# Side-chain substitutions in a minibinder against a rubrerythrin-domain protein

The target was a rubrerythrin diiron-binding domain-containing protein from unclassified Elusimicrobiota, possibly represented here by a single domain.

Target sequence: MNKADLAQVKEYFKLLSAVETAVGSFYEVCAAYWPEEEVWPALAVEEKRHSETVLAMLACIEAAPENFRLPAPLKGVKALTLFIEGIETNKIKVRSSAYRKLNALAVSADIEKSLIESGYEKLVETADKEYRMALEGILQDNERHEASLSGRLATLKIIK

Starting binder: MSEEVKRKLRSLTSMLDKSEENEELSDRVLKIGFGTLAFLREYADDEDYEKIQKKFFKFFKRVF

Folding the sequences together gives this model.
């Protein structure tokens, strides 16, 4: 990976770590507001771990850039920034009592689905085992998080 | 559906439909779209919700 590509990757991965941190902080706010719901504390812990894992994946790239290839320019830096701003808006809505619990659970499920659709697996190409194990862990966790939240929503009857 | 539900459904649909040609609307979906979609999940008809949910996540696949 050349120097220009590495700079692009560094900026993008730092933002991605900040996204994971922001998502975790949203779950912490939900956990505090609805302490009876056990799903949010567990998710908050796991998103903090994901934030650290993304930085560890970046460290793998920085330690041996020749083992990594950027297959396409990383677009979406602005989108990640605005996504973080959107998370902050959702935290304000929880704190101001604008959301019911079912709304916050739905937002949580949709946030996880958006992380799944963000395409973590397409960011760089590598055979580095440490990087690939970390990536697989995040991908599996995101699927599990979305399923857990959707399952909780289904259990808590939604009246229409 | 209430008039509020119809208004929010039309608004989010319009923002999503125009988002490829209008960066300001695309940015707005990223900022406020989750709250609007969560409201519609609770109050919109299932068919309307499923349609707009698909548009919403197709948007994310495109912008990321």
């Amino acid at each position: 990976m050349n120097k220009a590509d590495l700079a692009q990757v560094k900026e993008y991965f730092k933002l991605l770590s900040a996204v994971e941190t922001a998502v975790g902080s949203f779950y912490e706010v939900c956990a505090a507001y609805w302490p009876e719901e056990e799903v949010w504390p567990a998710l908050a812990v796991e998103e903090k771990r994901h934030s650290e894992t993304v930085l560890a994946m970046l460290a793998c790239i920085e330690a041996a850039p020749e083992n990594f290839r950027l297959p396409a320019p990383l677009k979406g830096v602005k989108a990640l920034t605005l996504f973080i701003e959107g998370i902050e808006t959702n935290k304000i809505k929880v704190r101001s009592s604008a959301y019911r619990k079912l709304n916050a659970l739905a937002v949580s499920a949709d946030i996880e689905k958006s992380l799944i659709e963000s395409g973590y697996e397409k960011l760089v190409e590598t055979a580095d085992k440490e990087y690939r194990m970390a990536l697989e862990g995040i991908l599996q966790d995101n699927e599990r998080h979305e399923a857990s939240l959707s399952g909780r929503l289904a259990t808590l009857k939604i009246i229409k | 559906m209430s008039e509020e539900v119809k208004r929010k459904l039309r608004s989010l649909t319009s923002m999503l439909d125009k988002s490829e040609e209008n960066e300001e609307l695309s940015d707005r979906v990223l900022k406020i779209g989750f709250g609007t979609l969560a409201f519609l999940r609770e109050y919109a008809d299932d068919e309307d919700y499923e349609k707009i949910q698909k548009k919403f996540f197709k948007f994310f696949k495109r912008v990321f």

All structures and effects on binding were computed, and none was measured.

## Variant 1: Arg41Ala

Arg41, in the binder's second helix, only grazed target Ala106 and Leu153. After Arg41Ala, predicted binding was worse than that of the parent (the best design so far, here the starting binder), which was retained.

The Ala41 backbone hydrogen-bonded to target Lys157, and binder Ala38 and Tyr49 gained contacts. However, binder Lys31 lost its salt bridge to target Glu85, and binder Phe64 left target Phe83. Removing a peripheral side chain may have shifted the whole binder.

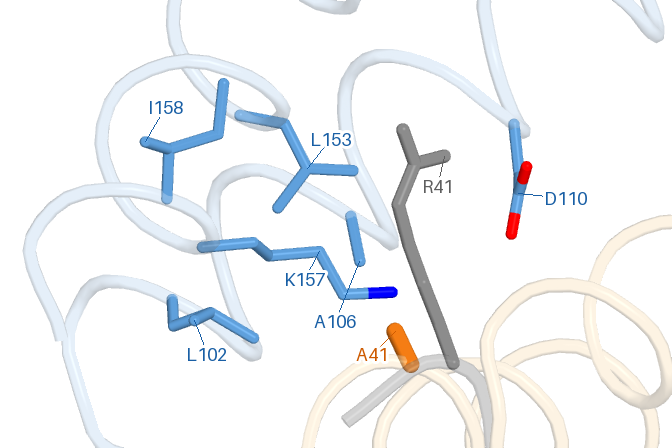
Arg41Ala near target Ala106, Leu153 and Lys157, with the old side chain in gray, the new one in orange and target residues in blue. These views use one predicted model apiece and draw its polar contacts as dashes; the text counts only contacts that most of the models share.

## Variant 2: Phe39Val and Lys61Tyr

Binder Phe39, in helix 2, had no persistent target contact, while Lys61, in helix 3, brushed target Glu117. The variant was predicted to bind less avidly than the parent and was set aside.

Val39 also stayed clear of the target. Tyr61 hydrogen-bonded to target Lys122, but binder Lys31 stopped packing against target Leu82. Valine's weak preference for helices may have contributed, although neither substitution was tested alone.

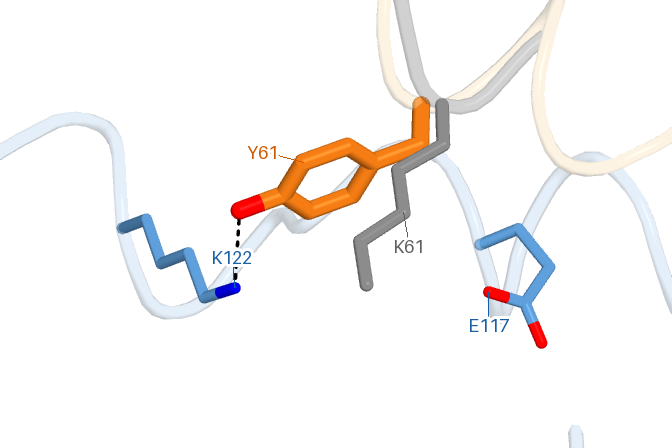
Lys61Tyr beside target Glu117 and Lys122.

## Variant 3: Phe34Tyr and Arg62Gln

Phe34, in binder helix 2, lay against target Phe83, Val107, Asp110, Ile111 and Ser114. Arg62, in helix 3, grazed target Lys75. The predicted effect of the pair was unfavorable, and the parent was kept.

Tyr34 preserved the packing and added a hydrogen bond to target Ser114, while the Gln62 backbone bonded to target Lys75. Binder Phe64 lost target Phe83. Burying a hydroxyl in this partly nonpolar site may have cost more than its bond returned.

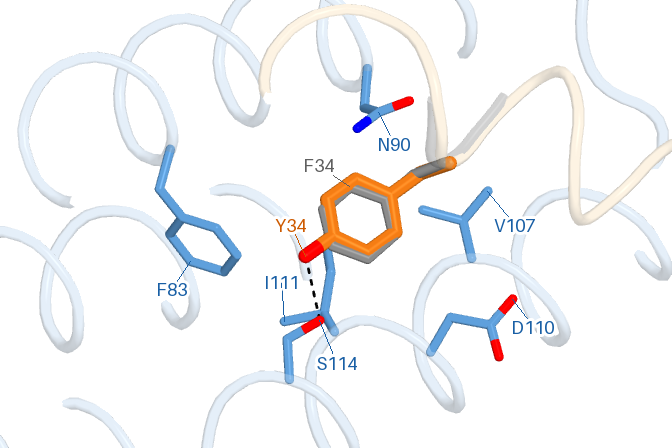
Phe34Tyr among target Phe83, Val107, Asp110, Ile111 and Ser114.

## Variant 4: Asp27Phe

Asp27, in binder helix 2, formed a salt bridge with target Lys78 and packed against target Leu82. Asp27Phe moved predicted binding downward and was discarded.

Phe27 kept the leucine contact but could not pair with the lysine. The bulky ring found no new partner and probably suited this charged edge less well than a small polar side chain.

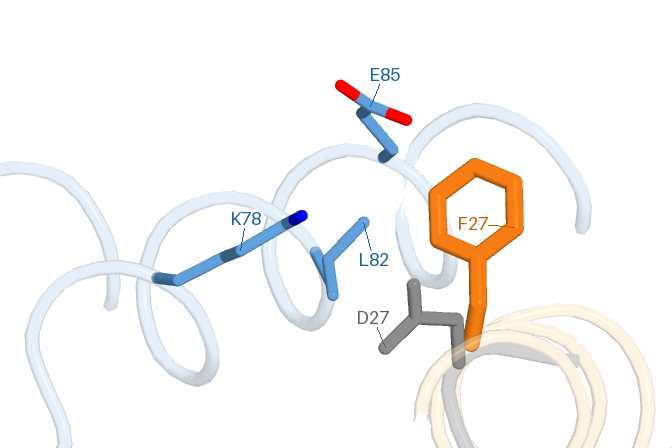
Asp27Phe near target Lys78, Leu82 and Glu85.

## Variant 5: Asp27Gln and Gly35Asn

Binder Asp27 again began paired with target Lys78, while Gly35, further along helix 2, lightly touched target Asn90, Tyr99 and Val107. The sequence containing both substitutions was predicted to bind far more loosely, so the parent stood.

Gln27 packed against target Lys78 and Leu82 without a salt bridge. Asn35 met target Lys93 and hydrogen-bonded to target Tyr99. Binder Arg41 gained a salt bridge to target Asp110, but binder Lys31 lost target Leu82. Extra bulk at either position may have displaced the helix.

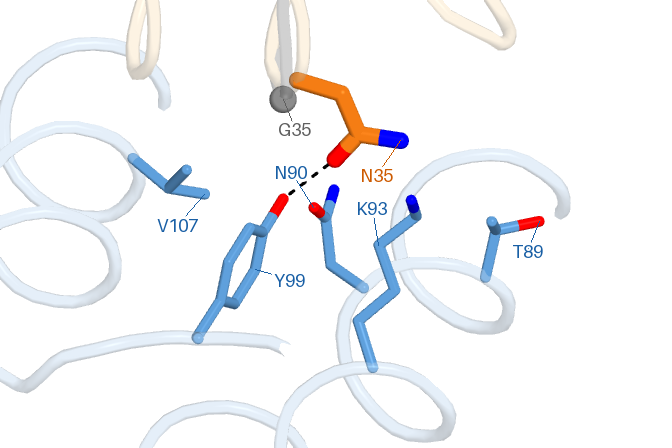
Gly35Asn near target Asn90, Lys93, Tyr99 and Val107.

## Variant 6: Phe34Leu and Phe64Leu

Binder Phe34 occupied its site between target Phe83 and Ser114. Phe64, at the binder's C terminus, packed against target Ala79, Leu80, Phe83 and Ser118. With both changed to leucine, predicted binding was on par with that of the parent, which was retained.

Leu34 kept only target Phe83 and Asp110, and Leu64 touched target Gly76, Leu80 and Ser118. Binder Arg41 and Tyr49 gained polar contacts with target Asp110, and binder Phe60 reached target Ser118. These gains may have offset the reduced packing.

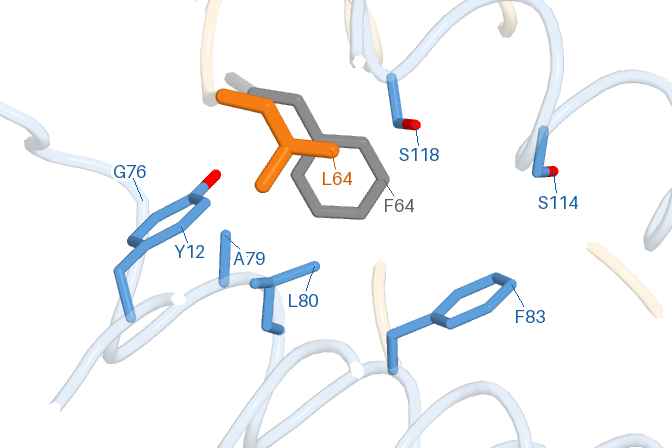
Phe64Leu near target Gly76, Ala79, Leu80, Phe83 and Ser118.

## Variant 7: Lys31Gln and Phe57Leu

Lys31, in binder helix 2, packed against target Leu82 and paired with target Glu85. Phe57, in helix 3, lay across target Asp110, Lys113, Ser114 and Glu117. The variant was expected to bind much less avidly than the parent and was dropped.

Gln31 lost the salt bridge, and Leu57 retained only target Lys113, although binder Gln53 gained a hydrogen bond to target Asp110. A flat ring can cover the carbon portions of polar side chains, so its removal was a plausible cause, though not an isolated one.

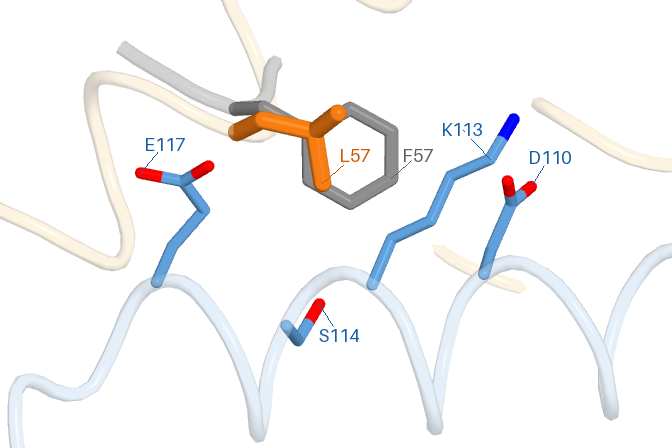
Phe57Leu against target Asp110, Lys113, Ser114 and Glu117.

## Variant 8: Phe34Arg and Phe57Tyr

Binder Phe34 and Phe57 both touched target Asp110 and Ser114, with Phe34 also reaching the hydrophobic patch around target Phe83. Replacing them with arginine and tyrosine was predicted to be unfavorable, and the parent remained.

Arg34 hydrogen-bonded to target Ser114 but lost target Val107. Tyr57 bonded to the backbone of target Asp110 and kept its other packing. Binder Leu37 and Ala38 gained contacts, while binder Phe64 lost target Phe83. Placing a charge beside target Phe83 and Ile111 probably carried a desolvation cost.

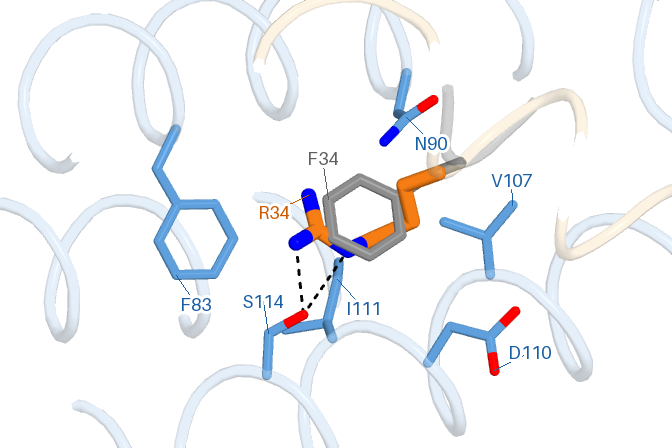
Phe34Arg among target Phe83, Asp110, Ile111 and Ser114.

## Variant 9: Phe60Ile

Phe60, in binder helix 3, packed against target Phe83 and Ser114. With Phe60Ile, predicted binding moved sharply upward, and this variant became the parent.

Ile60 kept only target Ser114, so the contacts alone did not explain the gain. Binder Phe34, Phe60 and Phe64 had all converged on target Phe83, and a smaller hydrophobic residue may have relieved crowding.

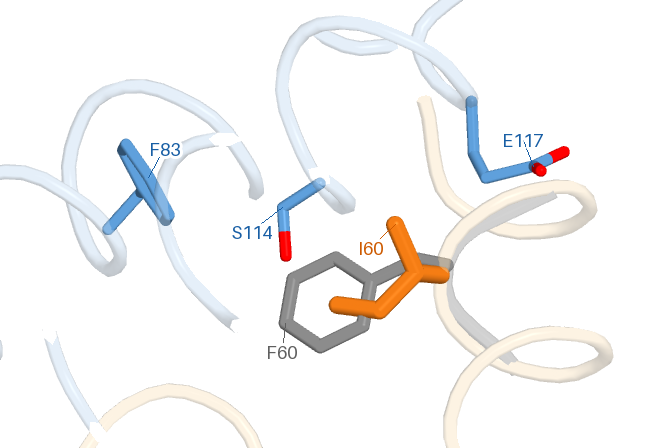
Phe60Ile near target Phe83, Ser114 and Glu117.

## Variant 10: Phe34Leu and Phe39Tyr

In the new parent, binder Phe34 packed against target Phe83, Asp110, Ile111 and Ser114, while binder Phe39 grazed target Asn103. The sequence containing both substitutions was predicted to bind more tightly and became the parent.

Leu34 touched target Phe83 and Asp110, and Tyr39 made no lasting contact. Elsewhere, binder Arg41 reached target Leu153, binder Phe57 packed against target Glu117, and the binder's Phe64 backbone hydrogen-bonded to target Tyr12. The helices may have settled more comfortably, but variant 6, which also carried Phe34Leu, had been neutral overall, and the credit could not be divided.

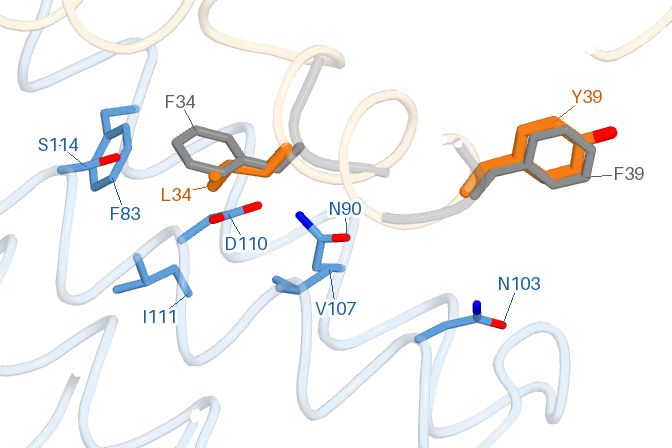
Phe34Leu and Phe39Tyr with target Phe83, Asn103, Asp110 and neighboring residues.

## Variant 11: Gly35Ser and Ala38Thr

Binder Gly35 brushed target Asn90 and Tyr99, and Ala38, a turn further along helix 2, packed against target Ala106. Predicted binding after these substitutions matched that of the parent, which was kept.

Ser35 met target Lys93, and Thr38 packed against target Asn103 and Val107. Binder Arg41 lost target Leu153, so the added packing may simply have replaced other contacts.

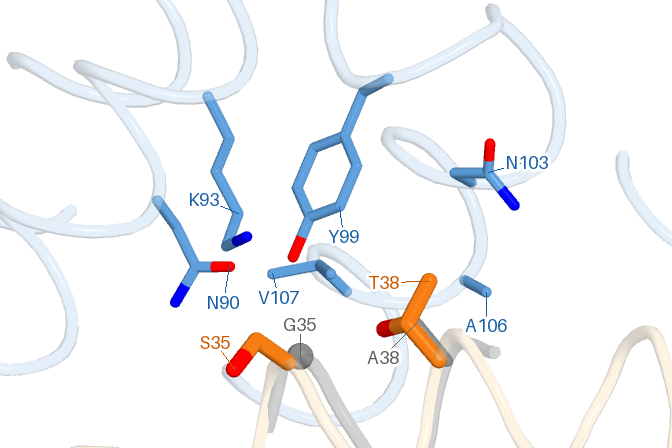
Ala38Thr and Gly35Ser near target Lys93, Asn103, Ala106 and Val107.

## Variant 12: Lys31Arg and Glu42Phe

Binder Lys31 now touched only target Leu82. Glu42, in binder helix 2, formed a salt bridge with target Arg100 and a hydrogen bond with target Asn103. The variant was predicted to bind about as well as the parent and was not adopted.

Arg31 restored the salt bridge to target Glu85, and binder Leu34 reached target Ile111. Phe42 gave up the polar bonds and packed against target Leu102, Ala106, Leu153 and Lys157. This region apparently offered both polar and hydrophobic options, although Arg31 could have masked a loss.

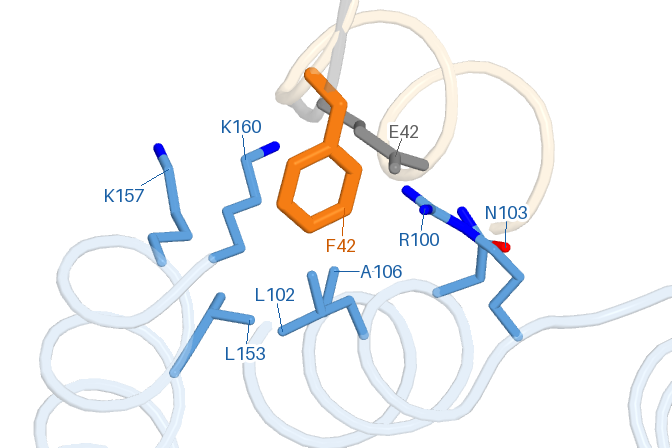
Glu42Phe near target Arg100, Leu102, Asn103, Ala106, Leu153 and Lys157.

## Variant 13: Glu23Asp

Glu23, early in binder helix 2, formed a salt bridge with target Lys78. Shortening it to aspartate had no appreciable predicted effect, and the parent was retained.

Asp23 held no persistent target contact. The lost bridge was probably worth little, perhaps because binder Asp27 paired with the same lysine.

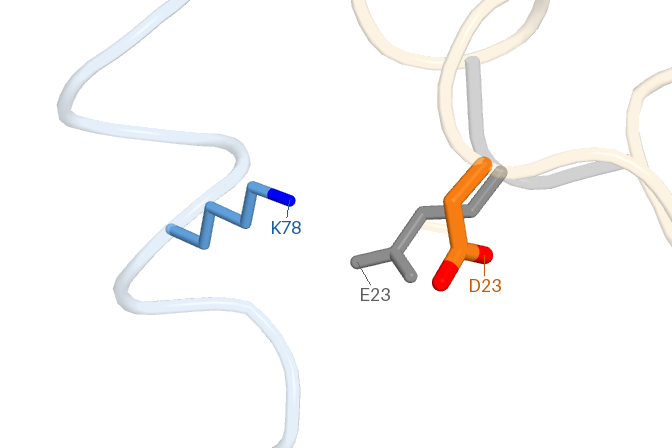
Glu23Asp beside target Lys78.

## Variant 14: Val29Ile and Gly35Ser

Val29, in binder helix 2, had no regular target partner, and binder Gly35 lay lightly against target Asn90 and Tyr99. Predicted binding moved neither up nor down, leaving the parent in place.

Ile29 also stayed off the target. As in variant 11, Ser35 packed against target Lys93 while binder Arg41 lost target Leu153, suggesting that serine brought an even exchange.

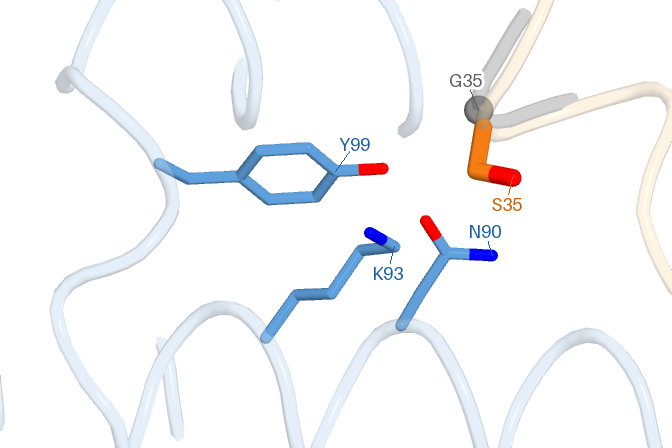
Gly35Ser near target Asn90, Lys93 and Tyr99.

## Variant 15: Leu37Gly and Gln53Ile

Leu37, in binder helix 2, and Gln53, in helix 3, each skimmed target Asp110. The sequence containing both substitutions was predicted to bind with unchanged tightness and was not carried forward.

Gly37 and Ile53 were just as marginal, though binder Leu34 gained target Ile111. Neither offered a charge or polar side chain to the aspartate, which may explain the lack of change.

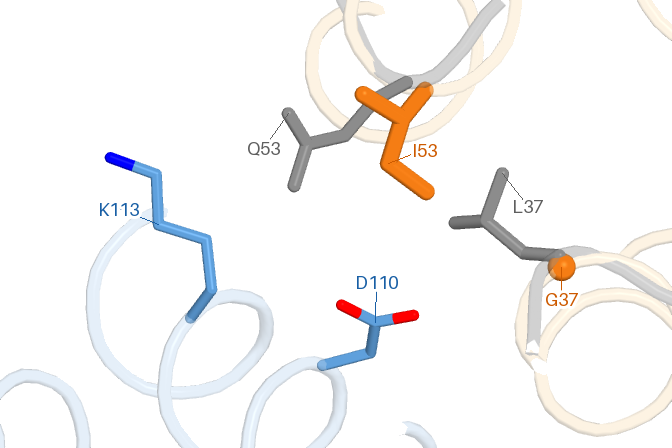
Gln53Ile and Leu37Gly near target Asp110 and Lys113.

## Variant 16: Ala38Thr and Gln53Arg

Binder Ala38 rested on target Ala106, and binder Gln53 made only glancing contact with target Asp110. After both substitutions, predicted binding was better than that of the parent, and this variant replaced it.

Thr38 packed against target Tyr99, Asn103 and Val107 and hydrogen-bonded to both the backbone and side chain of Asn103. Arg53 formed a salt bridge with target Asp110. Threonine's methyl and hydroxyl groups suited a mixed surface, and arginine supplied length and complementary charge. Because Thr38 had brought no net gain in variant 11, Arg53 or the combination may have been responsible.

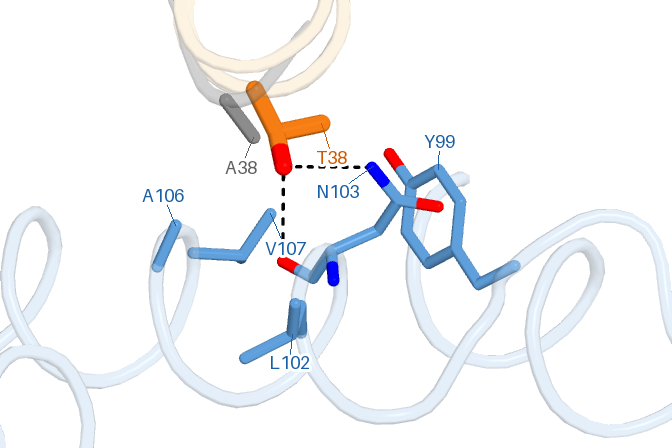
Ala38Thr near target Tyr99, Asn103, Ala106 and Val107.

## Variant 17: Asp27Asn and Phe64Met

Binder Asp27 paired with target Lys78 and touched target Leu82. Binder Phe64 packed against target Ala79, Leu80, Phe83 and Ser118, with its backbone bonded to target Tyr12. The variant was expected to bind about as avidly as the parent, which was kept.

Asn27 retained target Leu82 without the salt bridge, suggesting that size mattered more than charge here. Flexible, hydrophobic Met64 preserved all the ring's partners except target Ala79, which binder Val63 also lost.

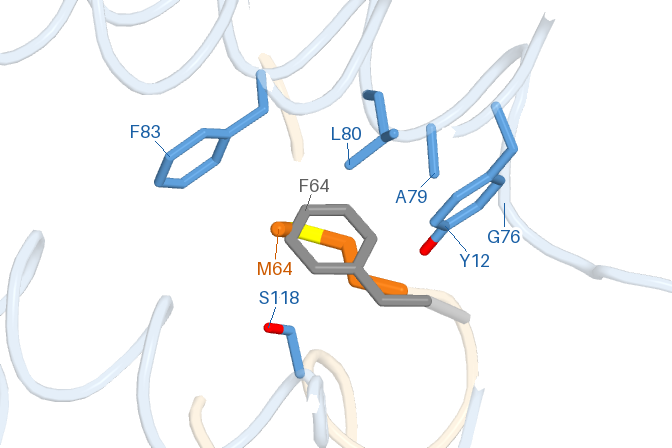
Phe64Met near target Tyr12, Ala79, Leu80, Phe83 and Ser118.

## The resulting design

The best design was variant 16, carrying Phe34Leu, Ala38Thr, Phe39Tyr, Gln53Arg and Phe60Ile. It was predicted to bind far better than the starting binder, with a confidently modelled interface.

Final binder: MSEEVKRKLRSLTSMLDKSEENEELSDRVLKIGLGTLTYLREYADDEDYEKIRKKFFKFIKRVF

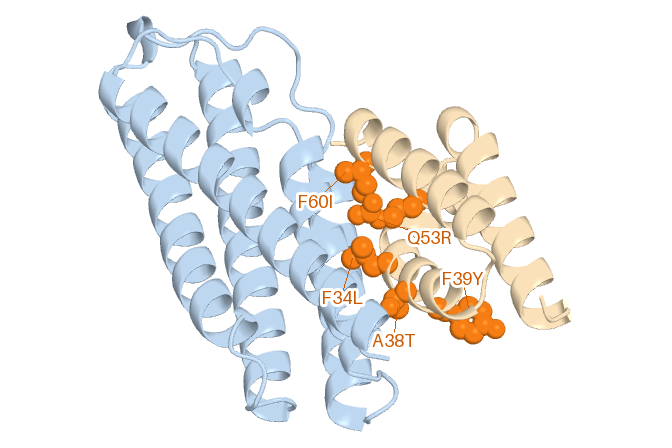
The final complex, with the target in pale blue, the binder in pale orange and side chains that differ from the start as orange spheres.

## What the target favored

The predictions favored moderately sized hydrophobic side chains around target Phe83 and Ser114. Isoleucine at binder position 60 gave the clearest individual gain. Leucine served at position 34, whereas variants with tyrosine or arginine there fared worse. Binder Leu30 covered target Ala79 and Leu82, and position 64 accepted phenylalanine, methionine or leucine near target Leu80. Phenylalanine remained the best-supported choice at position 57, across target Asp110 to Glu117.

Around this core, the predictions favored binder Thr38 against target Asn103 together with binder Arg53 opposite target Asp110. Binder Glu42 and Asp46 paired with target Arg100 and Lys157, respectively, although the first pairing appeared replaceable. Either salt bridge to target Lys78 also seemed individually dispensable.

The models argued for keeping binder position 27 small and polar, position 35 as glycine or serine, and arginine rather than alanine at position 41. Above all, they discouraged crowding the patch around target Phe83 with large or polar side chains, even when these added a hydrogen bond.